# Fitting an antibody to phage L5 Gp24

The target is tail assembly protein Gp24 from Mycobacterium phage L5: MTNVFTIDAFREEVKKKYAPVLIGLSDDVTVELKPLLKLGQKAREAVVEVFKEFADIPDLEEDDDDELVDEYSLQVCDIIAKAFRLIATKPKKLIAALDEEPDPRIRAELYAAVLNTWKRETQLGEAAPSPS

The starting binder is an antibody Fv: VH: QVQLVQSGAEVKKPGSSVKVSCKASGYTFSTSGINWVRQAPGQGLEYLGIIPLLLDFANYNEKFKGRVTITADKSTSTAYMELSSLRSEDTAVYYCARLAVPSKKRKENFDVWGQGTMVTVSS VL: DVVMTQSPLSLPVTLGQPASISCRSSQSVPEVNGNTQLYWFQQRPGQSPRRLIYQASNRDSGVPDRFSGSGSGTDFTLKISRVEAEDVGVYYCMQREKMDLTFGQGTKLEIK

The two are predicted to dock like this:
Amino acid sequence: MTNVFTIDAFREEVKKKYAPVLIGLSDDVTVELKPLLKLGQKAREAVVEVFKEFADIPDLEEDDDDELVDEYSLQVCDIIAKAFRLIATKPKKLIAALDEEPDPRIRAELYAAVLNTWKRETQLGEAAPSPS
Amino acid sequence: QVQLVQSGAEVKKPGSSVKVSCKASGYTFSTSGINWVRQAPGQGLEYLGIIPLLLDFANYNEKFKGRVTITADKSTSTAYMELSSLRSEDTAVYYCARLAVPSKKRKENFDVWGQGTMVTVSS
Amino acid sequence: DVVMTQSPLSLPVTLGQPASISCRSSQSVPEVNGNTQLYWFQQRPGQSPRRLIYQASNRDSGVPDRFSGSGSGTDFTLKISRVEAEDVGVYYCMQREKMDLTFGQGTKLEIK
Repeated sequence: MTNVFTIDAFREEVKKKYAPVLIGLSDDVTVELKPLLKLGQKAREAVVEVFKEFADIPDLEEDDDDELVDEYSLQVCDIIAKAFRLIATKPKKLIAALDEEPDPRIRAELYAAVLNTWKRETQLGEAAPSPS
Repeated sequence: QVQLVQSGAEVKKPGSSVKVSCKASGYTFSTSGINWVRQAPGQGLEYLGIIPLLLDFANYNEKFKGRVTITADKSTSTAYMELSSLRSEDTAVYYCARLAVPSKKRKENFDVWGQGTMVTVSS
Repeated sequence: DVVMTQSPLSLPVTLGQPASISCRSSQSVPEVNGNTQLYWFQQRPGQSPRRLIYQASNRDSGVPDRFSGSGSGTDFTLKISRVEAEDVGVYYCMQREKMDLTFGQGTKLEIK
């Protein structure tokens, strides 16, 4: 094709930056995560402060017993849930669906996977915001 | 027997960059953050930043904003610290450290430090 | 910005005598789950630092019981009840606020 750029192509590119990240739950239920550009500055700063809470969690050691591993996993879930309350349109539904997983270790991995997907998808096709 | 082993000493010219590696052994790298701390000759400890290993992001001391990049490669259990636009005052020993929050429920709590990497910046 | 101020900066001590190092924070040191985020480190000559005290008053594994930490809020103290030759080195307090760590300037302990 030629080097013709269309306004519609530009519009679609720009709209991707504002599109929500969609998380499908177990049935026909979908929860939206707000893209980074739709968060106000206060909300973006609050999300950063939530991420810093990971430094408050005691590390796992290779031979920690199941109680320590479960406690760690639940702390991870608690921190990520705070992020979901800032970025999801229906955070209670999302959290309830994730909490159906009875194994705290797998649950924490599911929480992390959703959050990492949001982080990855919300940066698609844009320059990083100017934080600092 | 957790251990952090750092790359060797470096001599750099002003304006260049240095990348120090920190390889972890004896524990699962994905569960903890690696902190970076430096110490200029005869001076105290100065914090550079951390990469928490559960999520792929780093936090930096604002003093070094824009000049420091901290990354990790989970497949090799290695963390990296890169400092750019080097100046003579960046001459220091650079340490990586696992400064995990202790648990009172654990039998043993202790930090782990790398051996240090001397970076000398001179014309 | 948090400033951690240690006193004294140089501490000559006679073997067998007590030593006391003060650390003052410009802001109240954070608490997480009731645990004050104040730490003490020792750096012996030519060595990497080593944590001695975590959360203001708890000794790390392998730390002799002659070391003790105390304090709350903005004022903290590391005490060595009977200084030994192996205690020579520089001592740092450090405050943690989530991912932001701030060290004091250090106290050099020497045997006189």

The site centres on an acidic target loop, I57 to D64. Surrounding helices supply hydrophobic side chains, including F51, F54 and V76, and charged ones, including E49, D56, E67 and E71.

All structures and changes in binding here come from computation, not measurement. Numbering is sequential along each chain. Each mutant is built on and compared with the running best, initially the starting binder.

## The helical faces

Q: What does heavy-chain L54Y+F57E+S103H with light-chain V32R do?

A: Predicted affinity decreases. Heavy-chain E57 and light-chain R32 add salt bridges to target K119 and D56 respectively, but heavy-chain S32 and A100 lose contacts with target D59. The new charge pairs may not repay that disturbance.

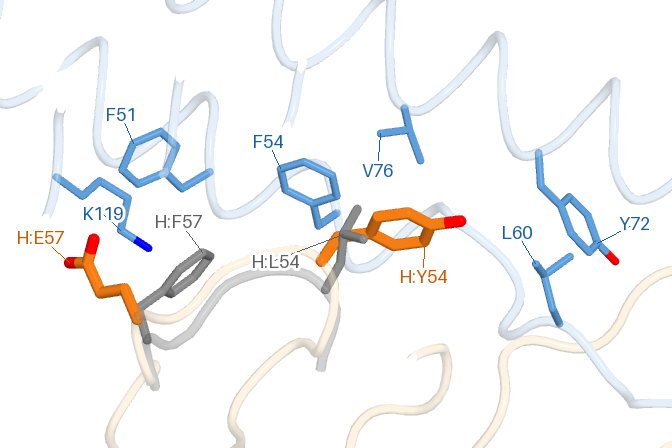
Heavy-chain L54Y+F57E near target F51, F54 and K119, with old side chains gray, new ones orange and target residues blue. In every panel, a dashed line is a polar contact in that particular model; the text counts only contacts that most of the models share.

Q: How does heavy-chain L55I+E108I+F110R fare?

A: Predicted affinity is about the same. Heavy-chain I55 keeps leucine's contacts with target F54 and L115 and adds F51, while the other two positions still make no lasting contact.

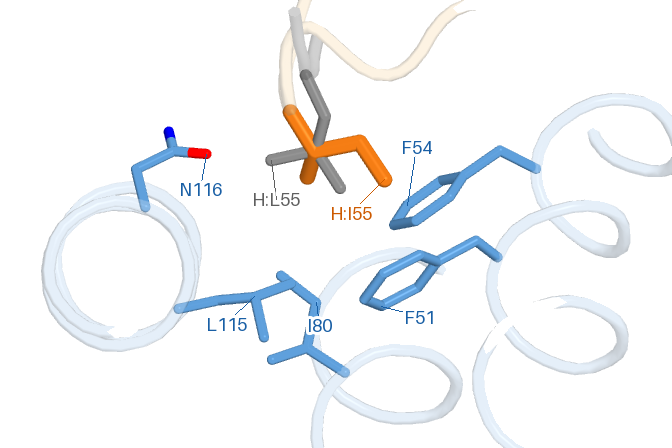
Heavy-chain L55I beside target F51, F54 and L115.

Q: What about heavy-chain D56Q+P102V?

A: It is expected neither to help nor to hurt. Heavy-chain position 56 loses its backbone hydrogen bond to target K119, and V102, like the proline, only grazes target P58. New backbone bonds to target Y72 and D59 may compensate.

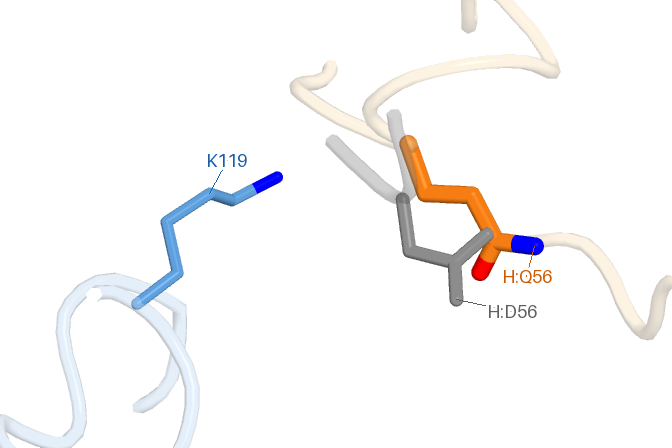
Heavy-chain D56Q beside target K119.

Q: What follows from heavy-chain L55I+S103A with light-chain E31Q?

A: Predicted affinity holds steady. Heavy-chain I55 trades target L115 for F51, and A103 rests on target P58 as serine does, suggesting the hydroxyl is dispensable. Light-chain Q31 makes no stable contact.

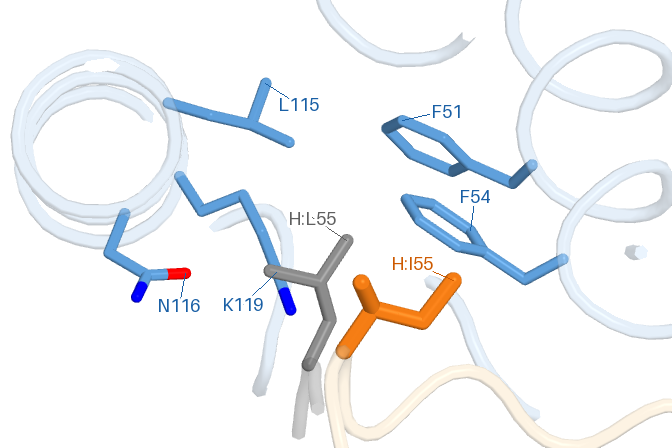
Heavy-chain L55I among target F51, F54 and K119.

Q: How does heavy-chain S32G+V101Q+K105R with light-chain K98G compare?

A: It is predicted to bind worse. The glycines remove a heavy-chain hydrogen bond to target D59 and a light-chain salt bridge to target E49, and heavy-chain Q101 loses target P58. Heavy-chain R105 preserves the bridges to target E67 and E71, so seems less likely to be responsible.

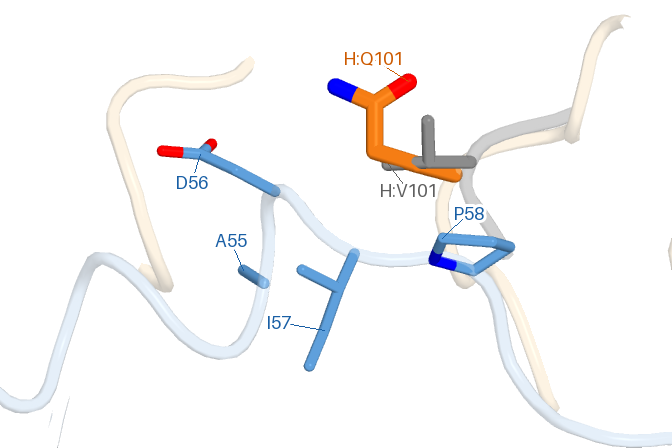
Heavy-chain V101Q near target D56 and P58.

Q: What is the effect of heavy-chain L55I+N109T?

A: Predicted affinity is slightly higher, and this becomes the running best. Heavy-chain I55 keeps target F54 but loses L115, and heavy-chain T109 makes no lasting contact. Elsewhere, heavy-chain F29 and T31 gain hydrogen bonds to the backbone of target E62 and L60. The mutated residues' own contacts do not explain the gain.

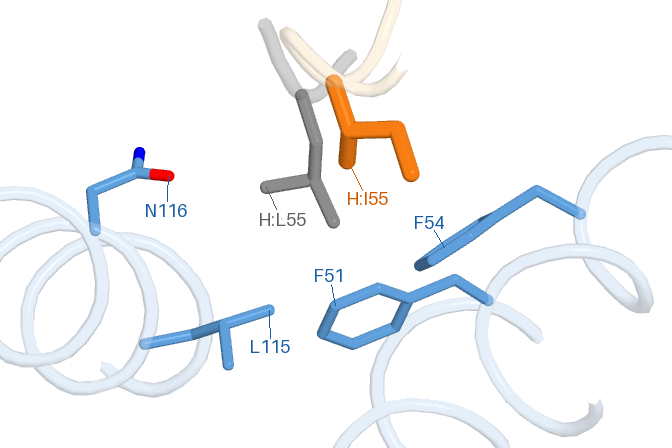
Heavy-chain L55I with target F51, F54 and L115.

## The acidic loop and the rim

Q: What does heavy-chain T28K+D111G change?

A: Predicted affinity hardly moves. Where threonine brushes target E61 and E62, the lysine bonds to E62 through its backbone without pairing charges. Heavy-chain G111 stays unengaged, and the recently gained bonds to the target backbone disappear.

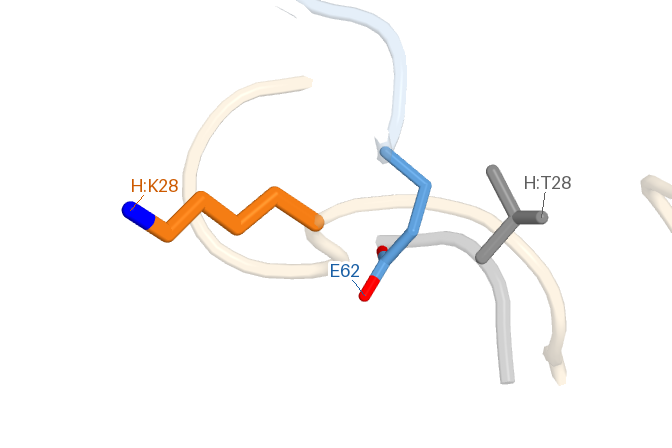
Heavy-chain T28K near target E62, with the old binder overlaid on the new pose.

Q: How does heavy-chain S30N+P52D with light-chain N33K fare?

A: It is expected to be a stronger binder and becomes the running best. Light-chain K33 hydrogen-bonds to target Q75, perhaps because lysine reaches farther than asparagine. Heavy-chain N30 gives up serine's bond to target E61, while heavy-chain R98 regains a salt bridge there. Heavy-chain D52 merely skims target F54. No single mutation can be credited.

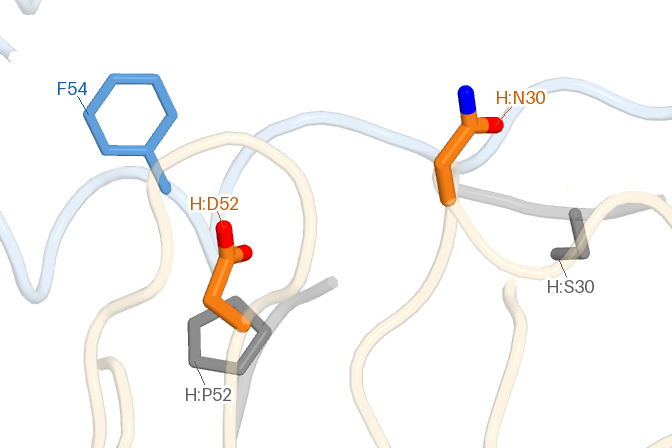
Heavy-chain S30N+P52D with target F54, the old binder overlaid on the new pose.

## The light-chain contacts and their neighbours

Q: What about heavy-chain T28R+L99K with light-chain R96K+M99F?

A: It is predicted to bind about equally well. Light-chain K96 retains arginine's contacts with target A55 and D56, and light-chain F99 extends onto target F54 and A55. Heavy-chain R28 pairs with target E62, and heavy-chain K99 bonds to the target backbone. Lost contacts with target D59 may offset these additions.

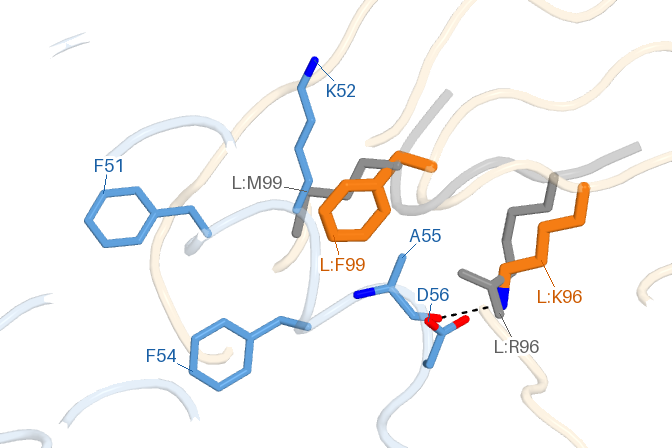
Light-chain R96K+M99F near target K52, F54, A55 and D56.

Q: What does heavy-chain F57W+P102F with light-chain R96E+K98Y do?

A: Predicted affinity decreases sharply. No reliable pose emerges, so the new contacts are unknown. Light-chain R96 and K98 normally pair with target D56 and E49, and reversing one charge while removing the other plausibly undermines that attraction.

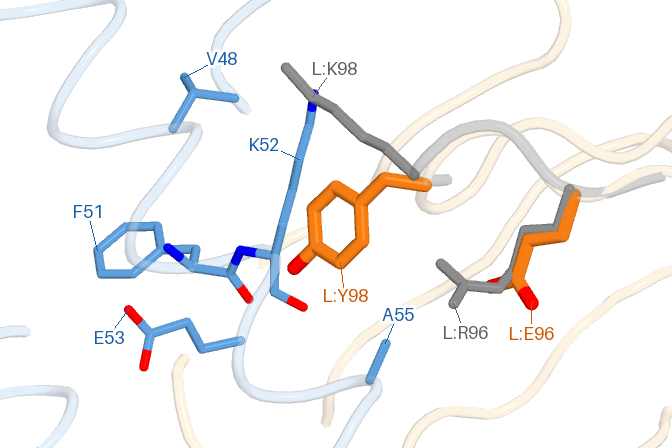
Light-chain R96E+K98Y near target K52, E53 and A55, with the old binder overlaid on the new pose.

Q: How does heavy-chain T28K+S103A+E108I compare?

A: Predicted affinity is essentially unchanged. The lysine loses threonine's hydrogen bonds to target E62, the alanine still sits against target P58, and the isoleucine just brushes target E61. These positions appear tolerant.

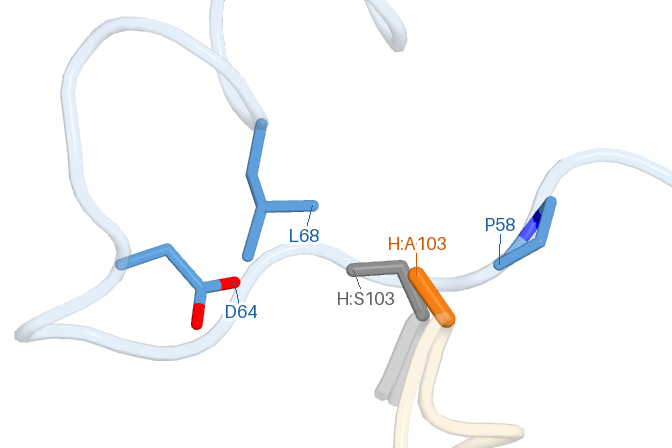
Heavy-chain S103A near target P58, D64 and L68.

Q: What follows from heavy-chain F57W with light-chain R96D+M99Y?

A: This mutant is expected to be a much weaker binder. Both aromatic replacements add contacts, but light-chain D96 loses arginine's hold on target A55 and D56, and the pose shifts. Repulsion between the aspartates is a likely contributor.

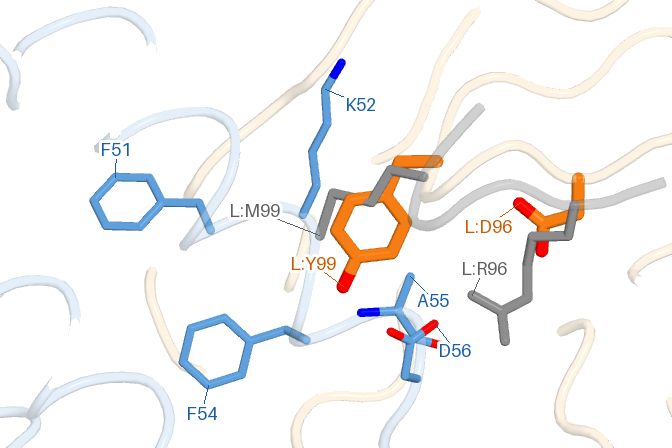
Light-chain R96D+M99Y beside target F54, A55 and D56.

Q: What about heavy-chain T28N+L54V+N59E with light-chain K98T?

A: Predicted affinity is far lower, with no dependable pose to explain why. Threonine cannot reproduce lysine's salt bridge to target E49, and valine may be too short to fill leucine's place against target F54 and V76.

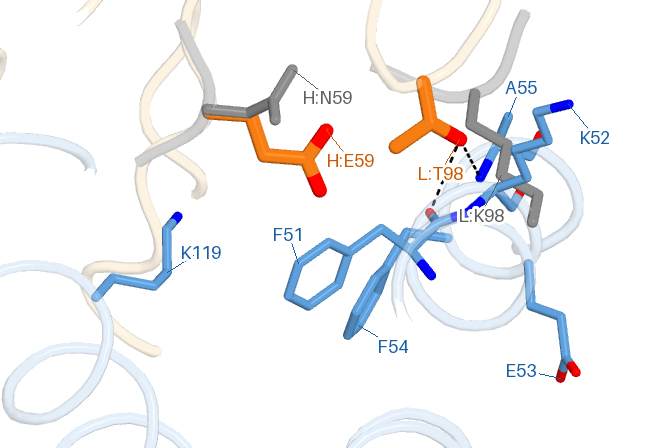
Light-chain K98T and heavy-chain N59E near target K52 and E53, with the old binder overlaid on the new pose.

Q: How does heavy-chain S103A+K107E with light-chain K98G fare?

A: It is expected to hurt. Light-chain G98 forfeits the bridge to target E49 and the packing against K52 and E53. Heavy-chain A103 now bonds to target D59, backbone to backbone. Heavy-chain E107 has no steady partner, though its charge may suit this acidic site poorly.

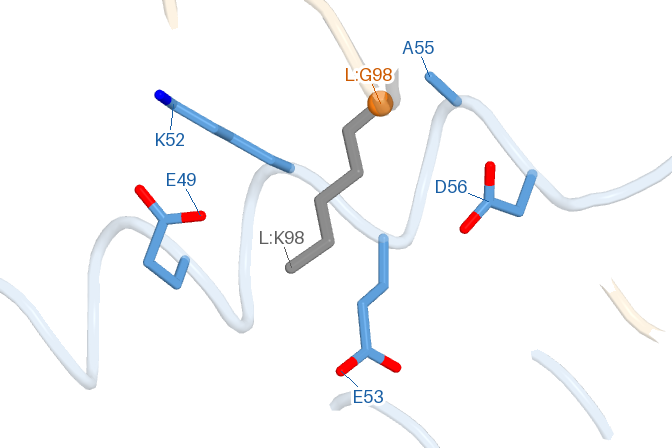
Light-chain K98G near target E49, K52 and E53.

## The heavy chain around target L60 and E61

Q: What is the effect of heavy-chain T28K+I34M+F110R+D111G?

A: Predicted affinity increases slightly, making this the running best. Heavy-chain K28 exchanges hydrogen bonds for packing against target L60 and E62, and heavy-chain R110 newly contacts target E61. The other two positions remain unengaged. Added positive charge may suit the acidic loop, although T28K, F110R and D111G each also appear in mutants with no predicted gain.

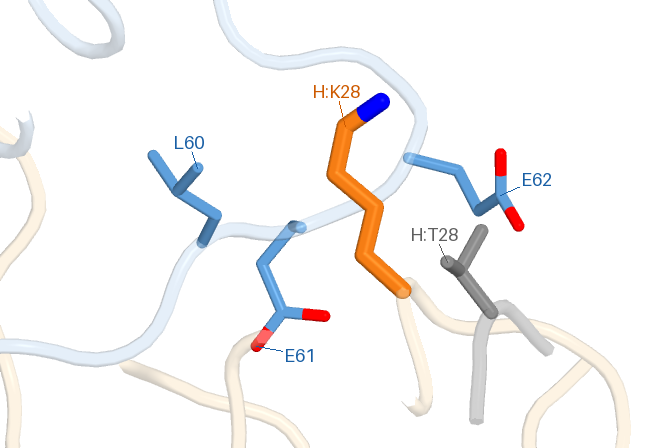
Heavy-chain T28K beside target L60, E61 and E62.

Q: What does heavy-chain F57A+R98S+S103Q do?

A: It is predicted to bind far worse. The alanine loses the ring's contact with target F51, the serine loses arginine's bonds to target L60 and E61, and the binder shifts. The glutamine additionally reaches target L68, apparently too little compensation.

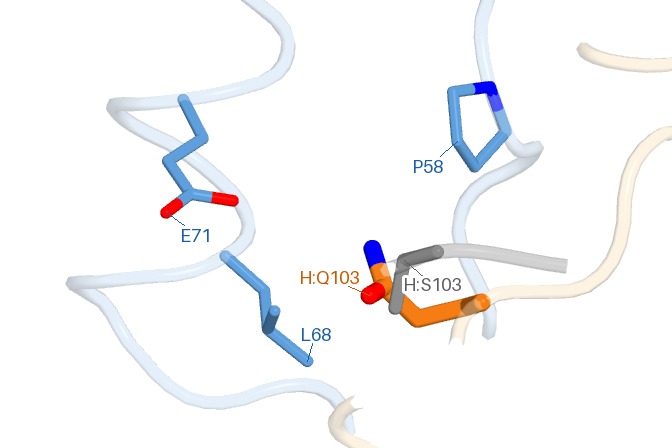
Heavy-chain S103Q near target P58, L68 and E71.

Q: How does heavy-chain R98T with light-chain V32N+M99Y compare?

A: Predicted affinity is lower. Light-chain N32 and Y99 add hydrogen bonds to the backbone of target D56 and A55, but heavy-chain T98 loses target L60 and E61. The arginine's contacts probably matter more.

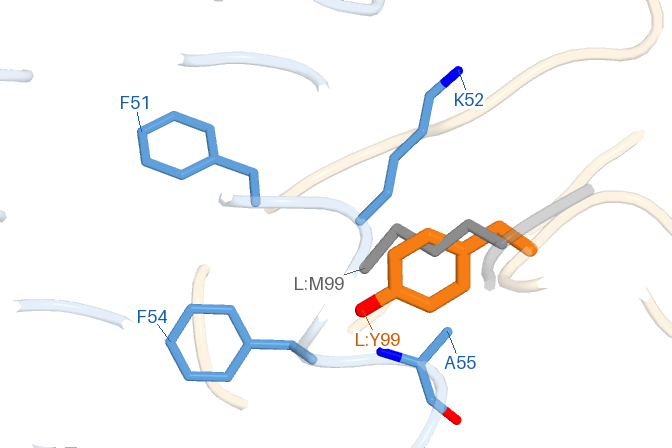
Light-chain M99Y beside target K52, F54 and A55.

## The whole interface

The overall best design carries heavy-chain T28K+S30N+I34M+P52D+L55I+N109T+F110R+D111G and light-chain N33K, and is predicted to bind far better than the start, with a confidently modelled interface.

Its sequence is: VH: QVQLVQSGAEVKKPGSSVKVSCKASGYKFNTSGMNWVRQAPGQGLEYLGIIDLLIDFANYNEKFKGRVTITADKSTSTAYMELSSLRSEDTAVYYCARLAVPSKKRKETRGVWGQGTMVTVSS VL: DVVMTQSPLSLPVTLGQPASISCRSSQSVPEVKGNTQLYWFQQRPGQSPRRLIYQASNRDSGVPDRFSGSGSGTDFTLKISRVEAEDVGVYYCMQREKMDLTFGQGTKLEIK

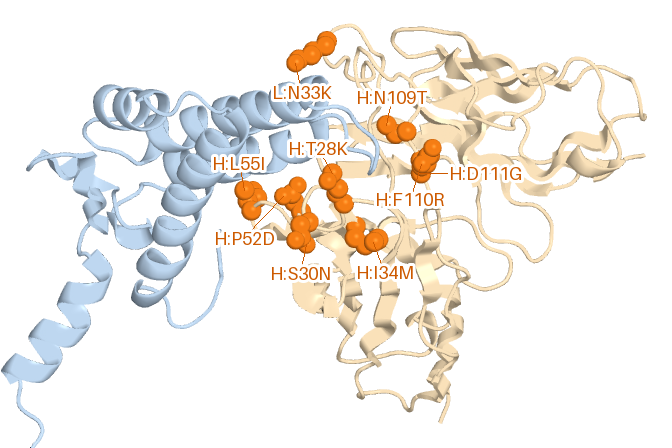
The final complex, with the target pale blue, the binder pale orange and side chains that differ from the start as orange spheres.

The predictions favor long, positive side chains facing the target's acids: heavy-chain R98 at target E61, light-chain K98 at target E49, and arginine or lysine at light-chain 96 for target D56. Heavy-chain K105 and R106 extend this pattern to target E67, E71, D63 and D64. They also favor hydrophobic cover over target F51, F54 and V76, supplied by heavy-chain L54, F57 and isoleucine or leucine at 55.

Because the mutations come in groups, these assignments are inferences. The predictions argue against acids at light-chain 96, against shortening position 98 in either chain, and against giving up an established salt bridge or the heavy-chain F57 ring for extra contacts elsewhere.